Client: The target is an RNase H type-1 domain-containing protein from Fagaceae, possibly just one domain of it: MKQDIIYPPVKWTPPPKPVYKANFDAALFEHVGLAGLGVVLRDSGGNVIAALSEKIKLPQTVELAEALAARRAVIFAAELSIFKVMVEGDCLRVIQALNGQGSCLTMFGHVVEETRRLGSCLELCSFHHVKREGNKLAHSLARRAVLSANVDVWVEELPEDLDAVFQGDFAM

The starting design is a 76-residue minibinder: MSPIQQLAAILMARVDSFSLEEAREVLPAARELVRLLNKAVRNGVGGEDDQERLRQGVIAFGGVRQALIAKIEREQ

Computed backbone of the complex, before any changes:
């Protein structure tokens, strides 16, 4: 075996102008029967356009929770008049399903098919897998959703407790 | 639709017809309205039905804000 090469962590990267980037994640709170969805929209400068944390009943699988978060990301982009978007998540199976064609026969397949349909209504909607390191803000939003009554929304802002996570996406 | 959503829809329908100067003038007002609606949500104004309407208003005016930004960038 050749020498081991340590690659730097993959950090979040801004989208190219005029495209926006939506990061999504889900967090499971199995002990209380809940899950949290997190979505953040950022522009080409890395500025936050909007974010949400949504509390839902615990889905049957982690993949279903992630698929629901992806669907929420596409819906949220459209609600904010964002029609050119790169959608990123750290669940490879969901991203692969979103980029597939035809029927998806998994437990989360109907959500994937709806998400593709919703995305096809935008001018540009592409789905990309990202490592957890490049999805920290969405992960934090998903985890804080347990504090929500139902849904929390921020436009042009983030909750104060996430400022350090946001600034960390720009650190080297 | 709530009155907040109706107002947002009226503005959204007119974004493309604004002059560049008008869009630049309206954008700060849209931002301020989003800020005030956010504060009303955070302060727990009204009951849950009112809170849902306020959250939808935040999103709707966030959309107006984005449409104005896109128009300004397209036309400057």
């Amino acid at each position: 075996m050749k020498q081991d090469i340590i690659y730097p962590p993959v950090k979040w990267t801004p989208p190219p102008k005029p495209v926006y980037k939506a990061n999504f994640d889900a967090a499971l709170f199995e002990h209380v029967g809940l899950a949290g969805l997190g979505v953040v929209l950022r522009d080409s400068g890395g500025n936050v356009i909007a974010a949400l944390s949504e509390k839902i009943k615990l889905p049957q699988t982690v993949e279903l929770a992630e698929a629901l978060a992806a669907r929420r990301a596409v819906i949220f982009a459209a609600e904010l008049s964002i029609f050119k978007v790169m959608v990123e998540g750290d669940c490879l199976r969901v991203i692969q399903a979103l980029n597939g064609q035809g029927s998806c026969l998994t437990m989360f397949g109907h959500v994937v098919e709806e998400t593709r349909r919703l995305g096809s209504c935008l001018e540009l909607c592409s789905f990309h897998h990202v490592k957890r390191e490049g999805n920290k803000l969405a992960h934090s939003l998903a985890r804080r959703a347990v504090l929500s009554a139902n849904v929390d929304v921020w436009v042009e802002e983030l909750p104060e407790d996430l400022d350090a996570v946001f600034q960390g996406d720009f650190a080297m | 639709m709530s009155p907040i959503q109706q107002l947002a829809a009226i503005l959204m329908a007119r974004v493309d017809s604004f002059s560049l100067e008008e869009a630049r003038e309206v954008l700060p007002a849209a931002r301020e309205l989003v800020r005030l609606l956010n504060k009303a949500v955070r302060n727990g104004v009204g009951g849950e039905d009112d809170q849902e309407r306020l959250r939808q208003g935040v999103i709707a005016f966030g959309g107006v804000r984005q449409a104005l930004i896109a128009k300004i960038e397209r036309e400057q």

Where do they meet?

Consultant: The structures and outcomes here are all predictions, with no measured affinity behind them. The site combines a target helix carrying Phe76, Glu79 and Leu80, the loop at Ser81, strand residues Tyr20 and Ile49, and a stretch of strand and loop from Asn150 to Glu157 that is rich in valines and acidic side chains.

On binder helix 2, Arg31 forms a salt bridge with target Glu156, Val34 rests on Val155, Asn38 hydrogen-bonds to Glu157, and Arg42 touches Trp154 and bonds to the Val153 backbone. On binder helix 3, Arg55 meets target Val151, Val58 meets Val155, and Ile59 lies against Phe76, Glu79 and Val153. Further along, the Gly63 backbone bonds to target Ser81, Arg65 pairs with Glu156, and Gln66 bonds to Tyr20 while touching Ile49 and Leu80.

Client: The first trial is Gly63Phe, in binder helix 3. How does it fare?

Consultant: It is predicted to bind far more weakly. The new ring lies on target Glu79 and Leu80, but the backbone hydrogen bond to Ser81 disappears. Binder Arg55 also loses Val151, and Ile59 loses Phe76 and Glu79. The bulk probably pushes the helix out of position. The start remains the incumbent, meaning the best design so far.

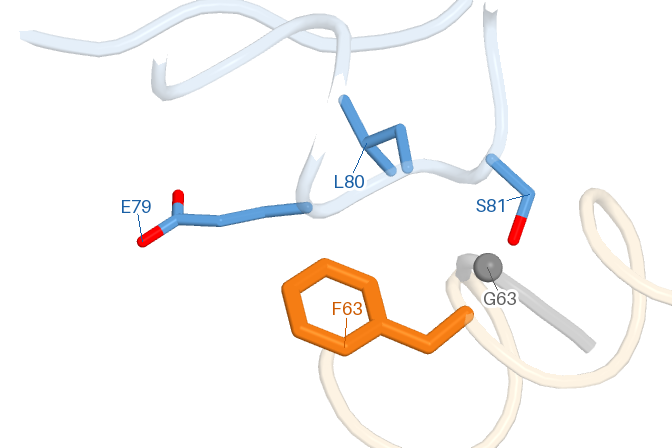
Gly63Phe is shown near target Glu79, Leu80 and Ser81, with the old side chain gray, the new one orange and target residues blue. The close-ups each come from a single predicted structure, whose polar contacts are dashed; only those that persist from model to model count as bonds in the text.

Client: What about Ile59Trp with Ala67Val, on the same helix?

Consultant: The pair is far inferior by the score. Binder Ile59 sits against target Phe76, Glu79 and Val153 in the incumbent, while Ala67 only grazes Ser81. The variant has no reliable placement, so its contacts cannot be read. Tryptophan may be too large for the spot, but the two changes cannot be separated.

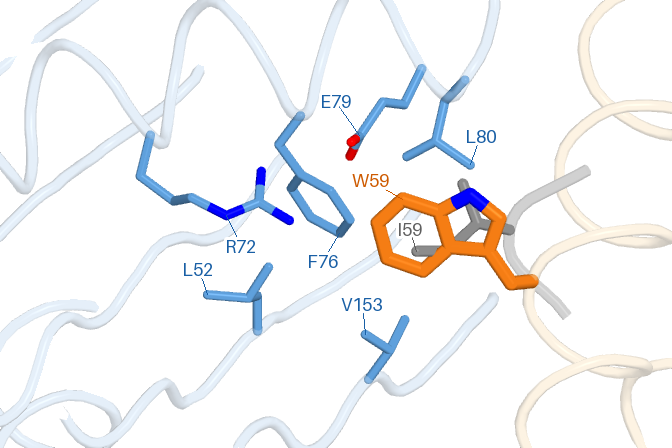
Ile59Trp is shown with target Phe76, Glu79, Leu80 and Val153.

Client: And Arg31Phe in helix 2, with Glu73Thr in helix 3?

Consultant: That variant underperforms badly in silico. Binder Arg31 has a salt bridge to target Glu156 that phenylalanine cannot make, whereas Glu73 has no lasting contact. Losing that charge pair is a plausible cause, though the variant's position is uncertain and neither change is tried alone.

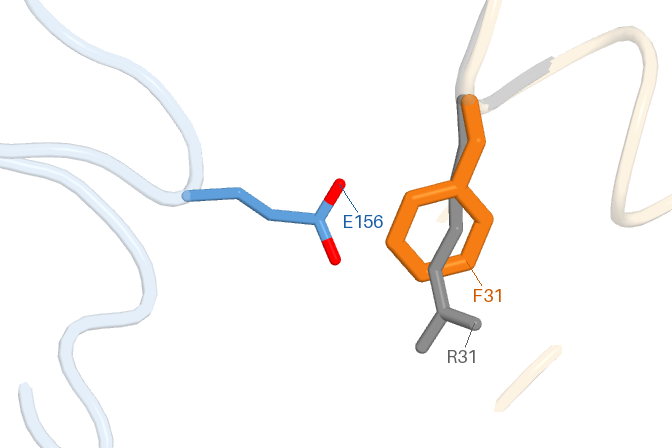
Arg31Phe is shown beside target Glu156, with the variant laid onto the earlier design's pose.

Client: What comes of Glu21Asp in helix 2 and Arg55Lys in helix 3?

Consultant: Predicted binding is improved, and both changes enter the incumbent. Where binder Arg55 simply leans on target Val151, lysine touches Val151 and Val153, hydrogen-bonds to the Val151 backbone and forms a salt bridge with Asp152. Its smaller charged tip seems to fit this strand better. Position 21 stays out of steady contact either way, so lysine is the likelier contributor, although the trial does not isolate it.

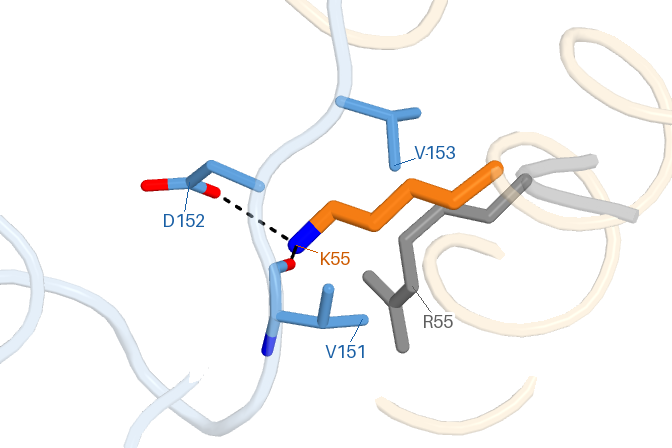
Arg55Lys is shown with target Val151, Asp152 and Val153.

Client: How does Glu52Arg, in helix 3, compare?

Consultant: Predicted binding is essentially unchanged, so Glu52 stays. The glutamate only brushes target Asn150 and Val151, and arginine finds no regular partner. The position appears peripheral enough to tolerate a reversed charge.

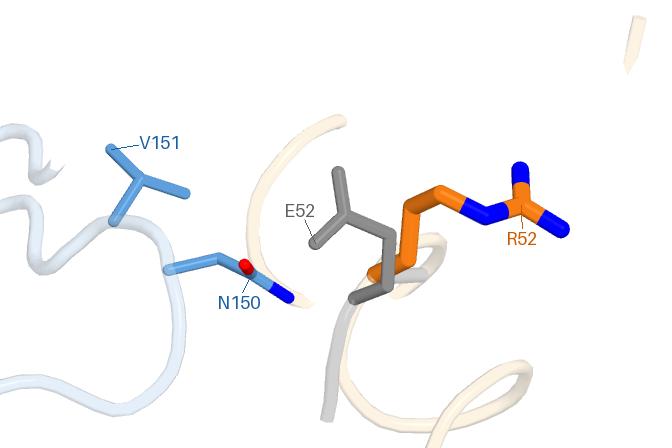
Glu52Arg is shown near target Asn150 and Val151.

Client: What happens with Arg42His in helix 2 and Gln66Phe in helix 3?

Consultant: Together they are computed to be unfavorable. In the incumbent, binder Arg42 now forms a salt bridge with target Glu157, and histidine replaces that with a hydrogen bond. Phe66 keeps target Ile49 and reaches Glu156, but gives up Leu80 and the hydrogen bond to Tyr20. Either lost polar interaction could account for the decline, and neither change is kept.

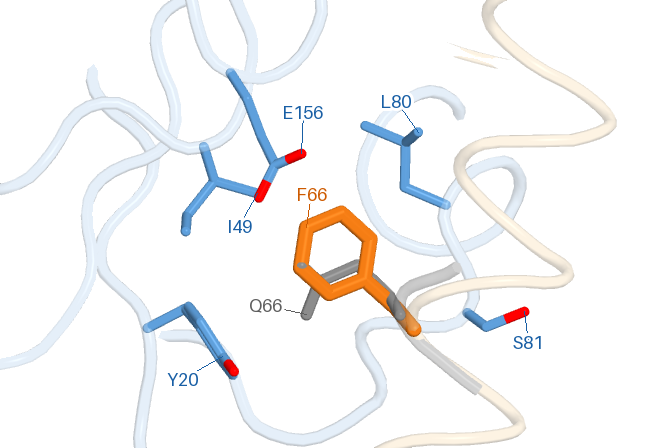
Gln66Phe is shown among target Tyr20, Ile49, Leu80, Ser81 and Glu156.

Client: And Ile59Glu with Ala67Leu, both in helix 3?

Consultant: Predicted binding is greatly reduced. Neither new residue holds on to the target, so the packing of position 59 against Phe76, Glu79 and Val153 is gone. The binder shifts: its Lys55 leaves target Val151 and Asp152, while Arg31 settles against Glu156 and Arg35 against Glu156 and Glu157. A carboxylate probably suits neither the nonpolar patch nor the neighboring Glu79, though Leu67 may share the blame.

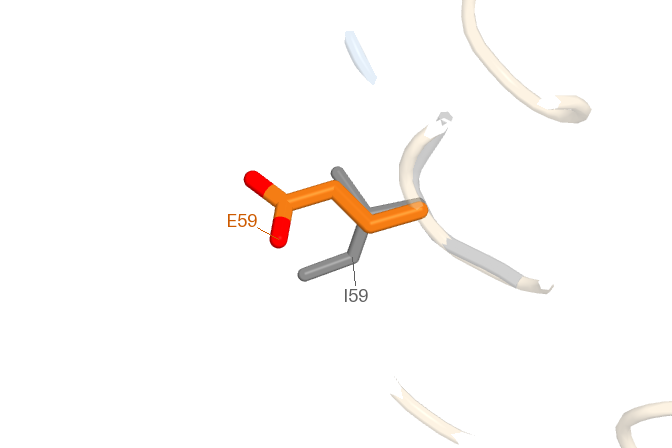
Ile59Glu is shown with the old binder laid onto the new pose and no target residue close enough to draw.

Client: What does Arg42Glu do by itself?

Consultant: It is inferior by the score. The salt bridge to target Glu157 vanishes with nothing in its place, and binder Lys55 no longer rests against Val151. Since the histidine variant also loses that bridge, a positive charge seems preferable opposite this acidic loop.

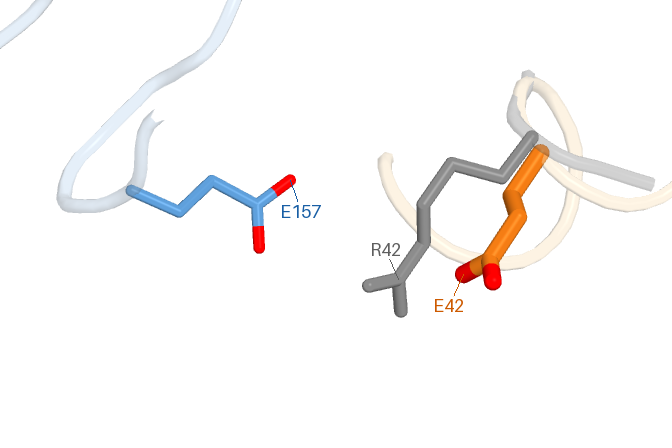
Arg42Glu is shown with target Glu157.

Client: How about Asn38Gln, a turn away on helix 2?

Consultant: This design is predicted to bind more tightly and becomes the incumbent. Before the change, binder Asn38 bonds to the backbone of target Val155 and lies against Glu157. Glutamine preserves both interactions and also packs against Val155. Its extra methylene probably adds nonpolar contact while letting the amide keep its bond.

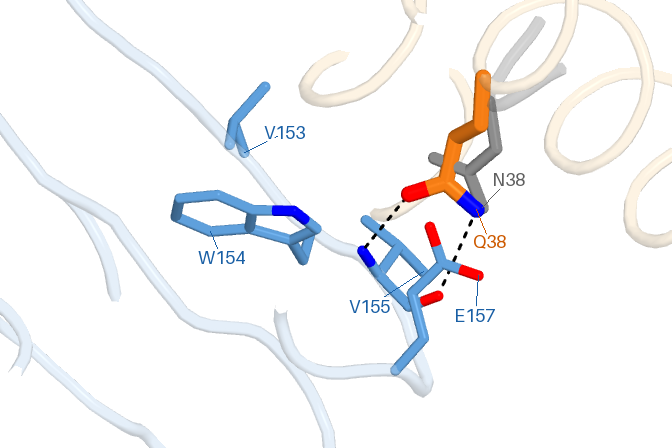
Asn38Gln is shown with target Val153, Trp154, Val155 and Glu157.

Client: What is the result for Ile59Arg in helix 3?

Consultant: It is computed to be strongly unfavorable. Arginine still touches target Phe76 and Val153 and forms a salt bridge with Glu79, and binder Gln38 gains a hydrogen bond to Glu157. However, the new positive charge lies close to target Arg72. Repulsion, along with the cost of partly burying a charge, plausibly outweighs the gains, so Ile59 stays.

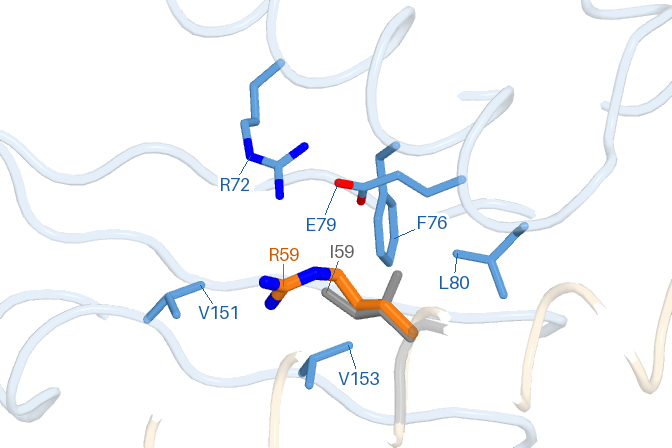
Ile59Arg is shown with target Arg72, Phe76, Glu79 and Val153.

Client: And Gln38Val in helix 2 together with Ile59Leu?

Consultant: The pair underperforms in silico by a wide margin, and no dependable bound arrangement emerges. Valine lacks the amide that binder Gln38 offers to the target Val155 backbone. Leucine branches differently from isoleucine and may sit less well against Phe76, Glu79 and Val153. Either change, or both, could be responsible.

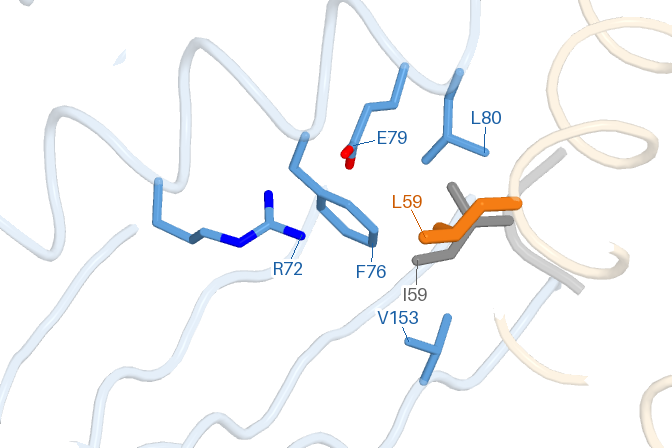
Ile59Leu is shown with target Arg72, Phe76, Glu79, Leu80 and Val153.

Client: How do Lys55Arg and Gln66Asn, in helix 3, turn out?

Consultant: Predicted binding is reduced. Back as arginine, binder position 55 keeps only its packing on target Val151, losing the backbone bond, Val153 and the Asp152 salt bridge. The shorter Asn66 bonds to the Leu80 backbone instead of Tyr20, and binder Val58 also loses Val153. This agrees with a preference for lysine at 55, but the second change prevents a firm conclusion.

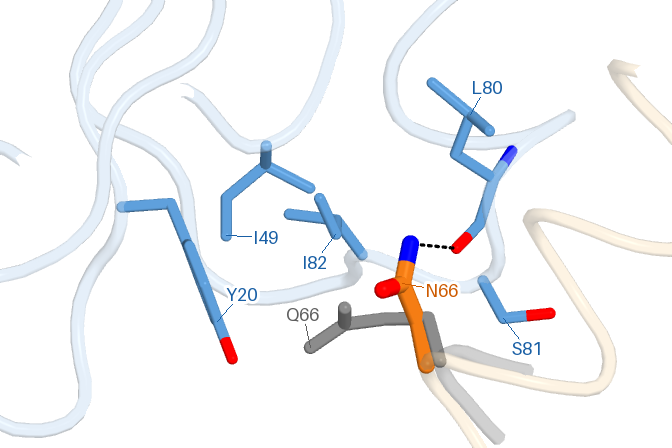
Gln66Asn is shown among target Tyr20, Ile49, Leu80, Ser81 and Ile82.

Client: What about Arg65Glu on that helix?

Consultant: It is predicted to bind much more weakly. Binder Arg65 lies along target Glu156 and forms a salt bridge with it. The variant cannot be placed with confidence, but glutamate would set one negative charge opposite another, which is the likely explanation.

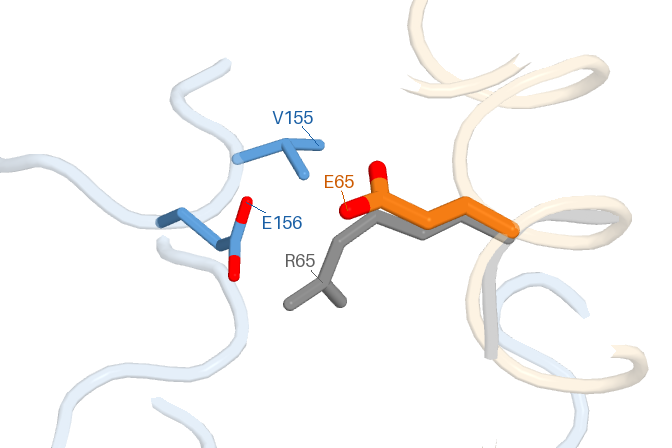
Arg65Glu is shown near target Val155 and Glu156, with the variant laid onto the earlier design's pose.

Client: And Ala70Asn, further along helix 3?

Consultant: It outperforms the incumbent in silico and replaces it. Alanine has no consistent contact, whereas asparagine hydrogen-bonds to the backbone of target Ser81. Binder Gln66 also comes to rest against Ile82. A short amide seems to have the reach needed to extend the interface along this loop.

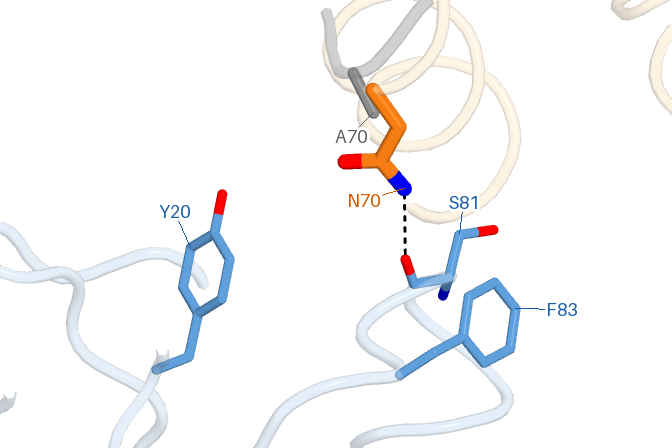
Ala70Asn is shown with target Tyr20, Ser81 and Phe83.

Client: What follows from Val64Phe with Asn70Lys, both on helix 3?

Consultant: The combination is inferior by the score and is dropped. Binder Lys70 loses the bond to target Ser81 and merely skims Tyr20. Phe64 makes only glancing contact with Ser81, where valine has no steady partner. The Arg31 salt bridge to target Glu156 and the Gln66 contact with Ile82 disappear too. Removing the amide probably matters, though an effect of phenylalanine cannot be excluded.

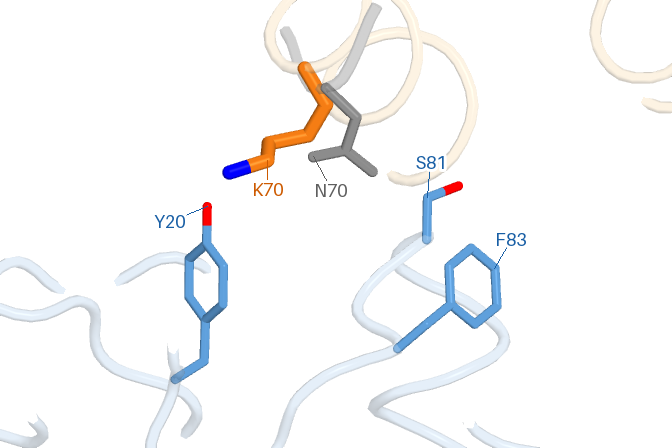
Asn70Lys is shown with target Tyr20, Ser81 and Phe83.

Client: How does Gly63Ala fare?

Consultant: It is about level by the score, so glycine stays. Alanine retains the backbone hydrogen bond to target Ser81 and adds contact with Leu80, without evident benefit. Set beside Gly63Phe, this suggests room for a methyl group but not for a ring.

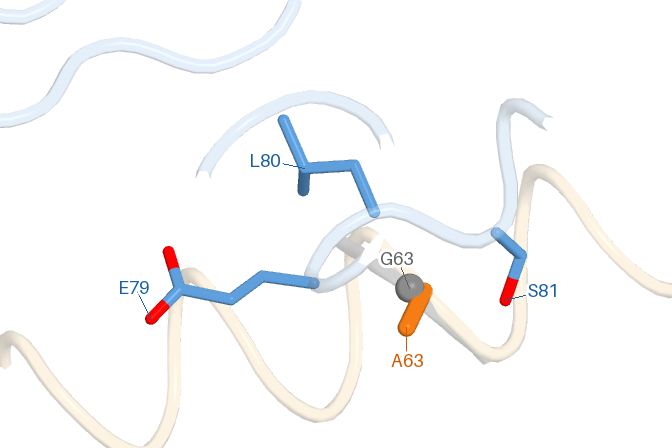
Gly63Ala is shown with target Glu79, Leu80 and Ser81.

Client: And Ile59Val?

Consultant: Predicted binding is about the same, and the incumbent stands. Valine meets target Glu79 and Val153 just as isoleucine now does, although binder Lys55 slips off Val153. Both residues are nonpolar and branch at the beta carbon, which may be the shape this patch prefers.

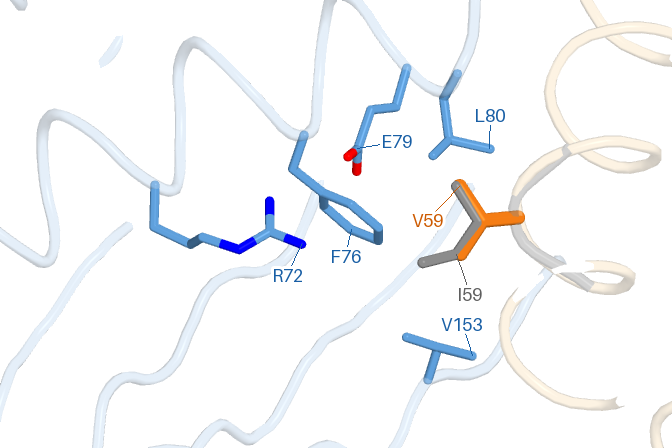
Ile59Val is shown with target Arg72, Phe76, Glu79, Leu80 and Val153.

Client: Which design is best overall?

Consultant: The one carrying Glu21Asp, Asn38Gln, Arg55Lys and Ala70Asn. It is far superior to the start by the score, and its interface is predicted with confidence. Its sequence is: MSPIQQLAAILMARVDSFSLDEAREVLPAARELVRLLQKAVRNGVGGEDDQERLKQGVIAFGGVRQALINKIEREQ

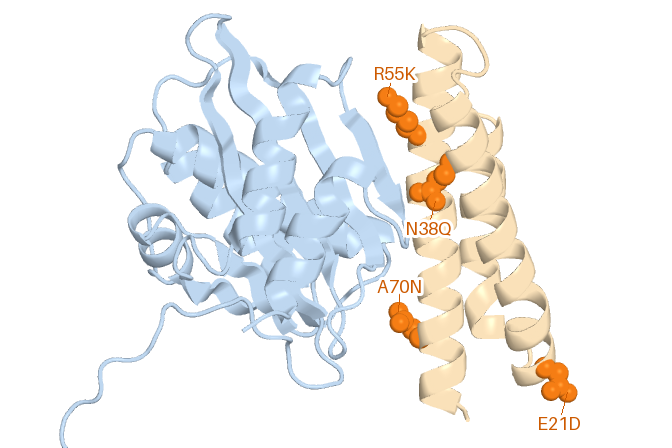
The whole final complex is shown with the target pale blue, the binder pale orange and the side chains that differ from the start as orange spheres.

Client: What does this target want from a binder?

Consultant: The predictions favor a compact nonpolar center, with binder Val34 and Val58 against the target's strand valines and isoleucine or valine at 59 against Glu79 and Val153. Around it, they favor positive charges facing the target's acids: Arg31 and Arg65 at Glu156, Arg42 at Glu157, and Lys55 at Asp152. Binder amides supply hydrogen bonds, from Gln38 to the Val155 backbone, Gln66 to Tyr20 and Asn70 to the Ser81 backbone. Binder Glu52 bonds to Asn150 in the final model, though its earlier replacement makes little difference.

The evidence for positions 31, 55 and 66 comes from paired changes, and that for 34 and 58 from contacts alone. The predictions argue most clearly for keeping 63 as small as glycine or alanine, avoiding acids at 42 and 65, and keeping charge out of 59, even when it offers a salt bridge.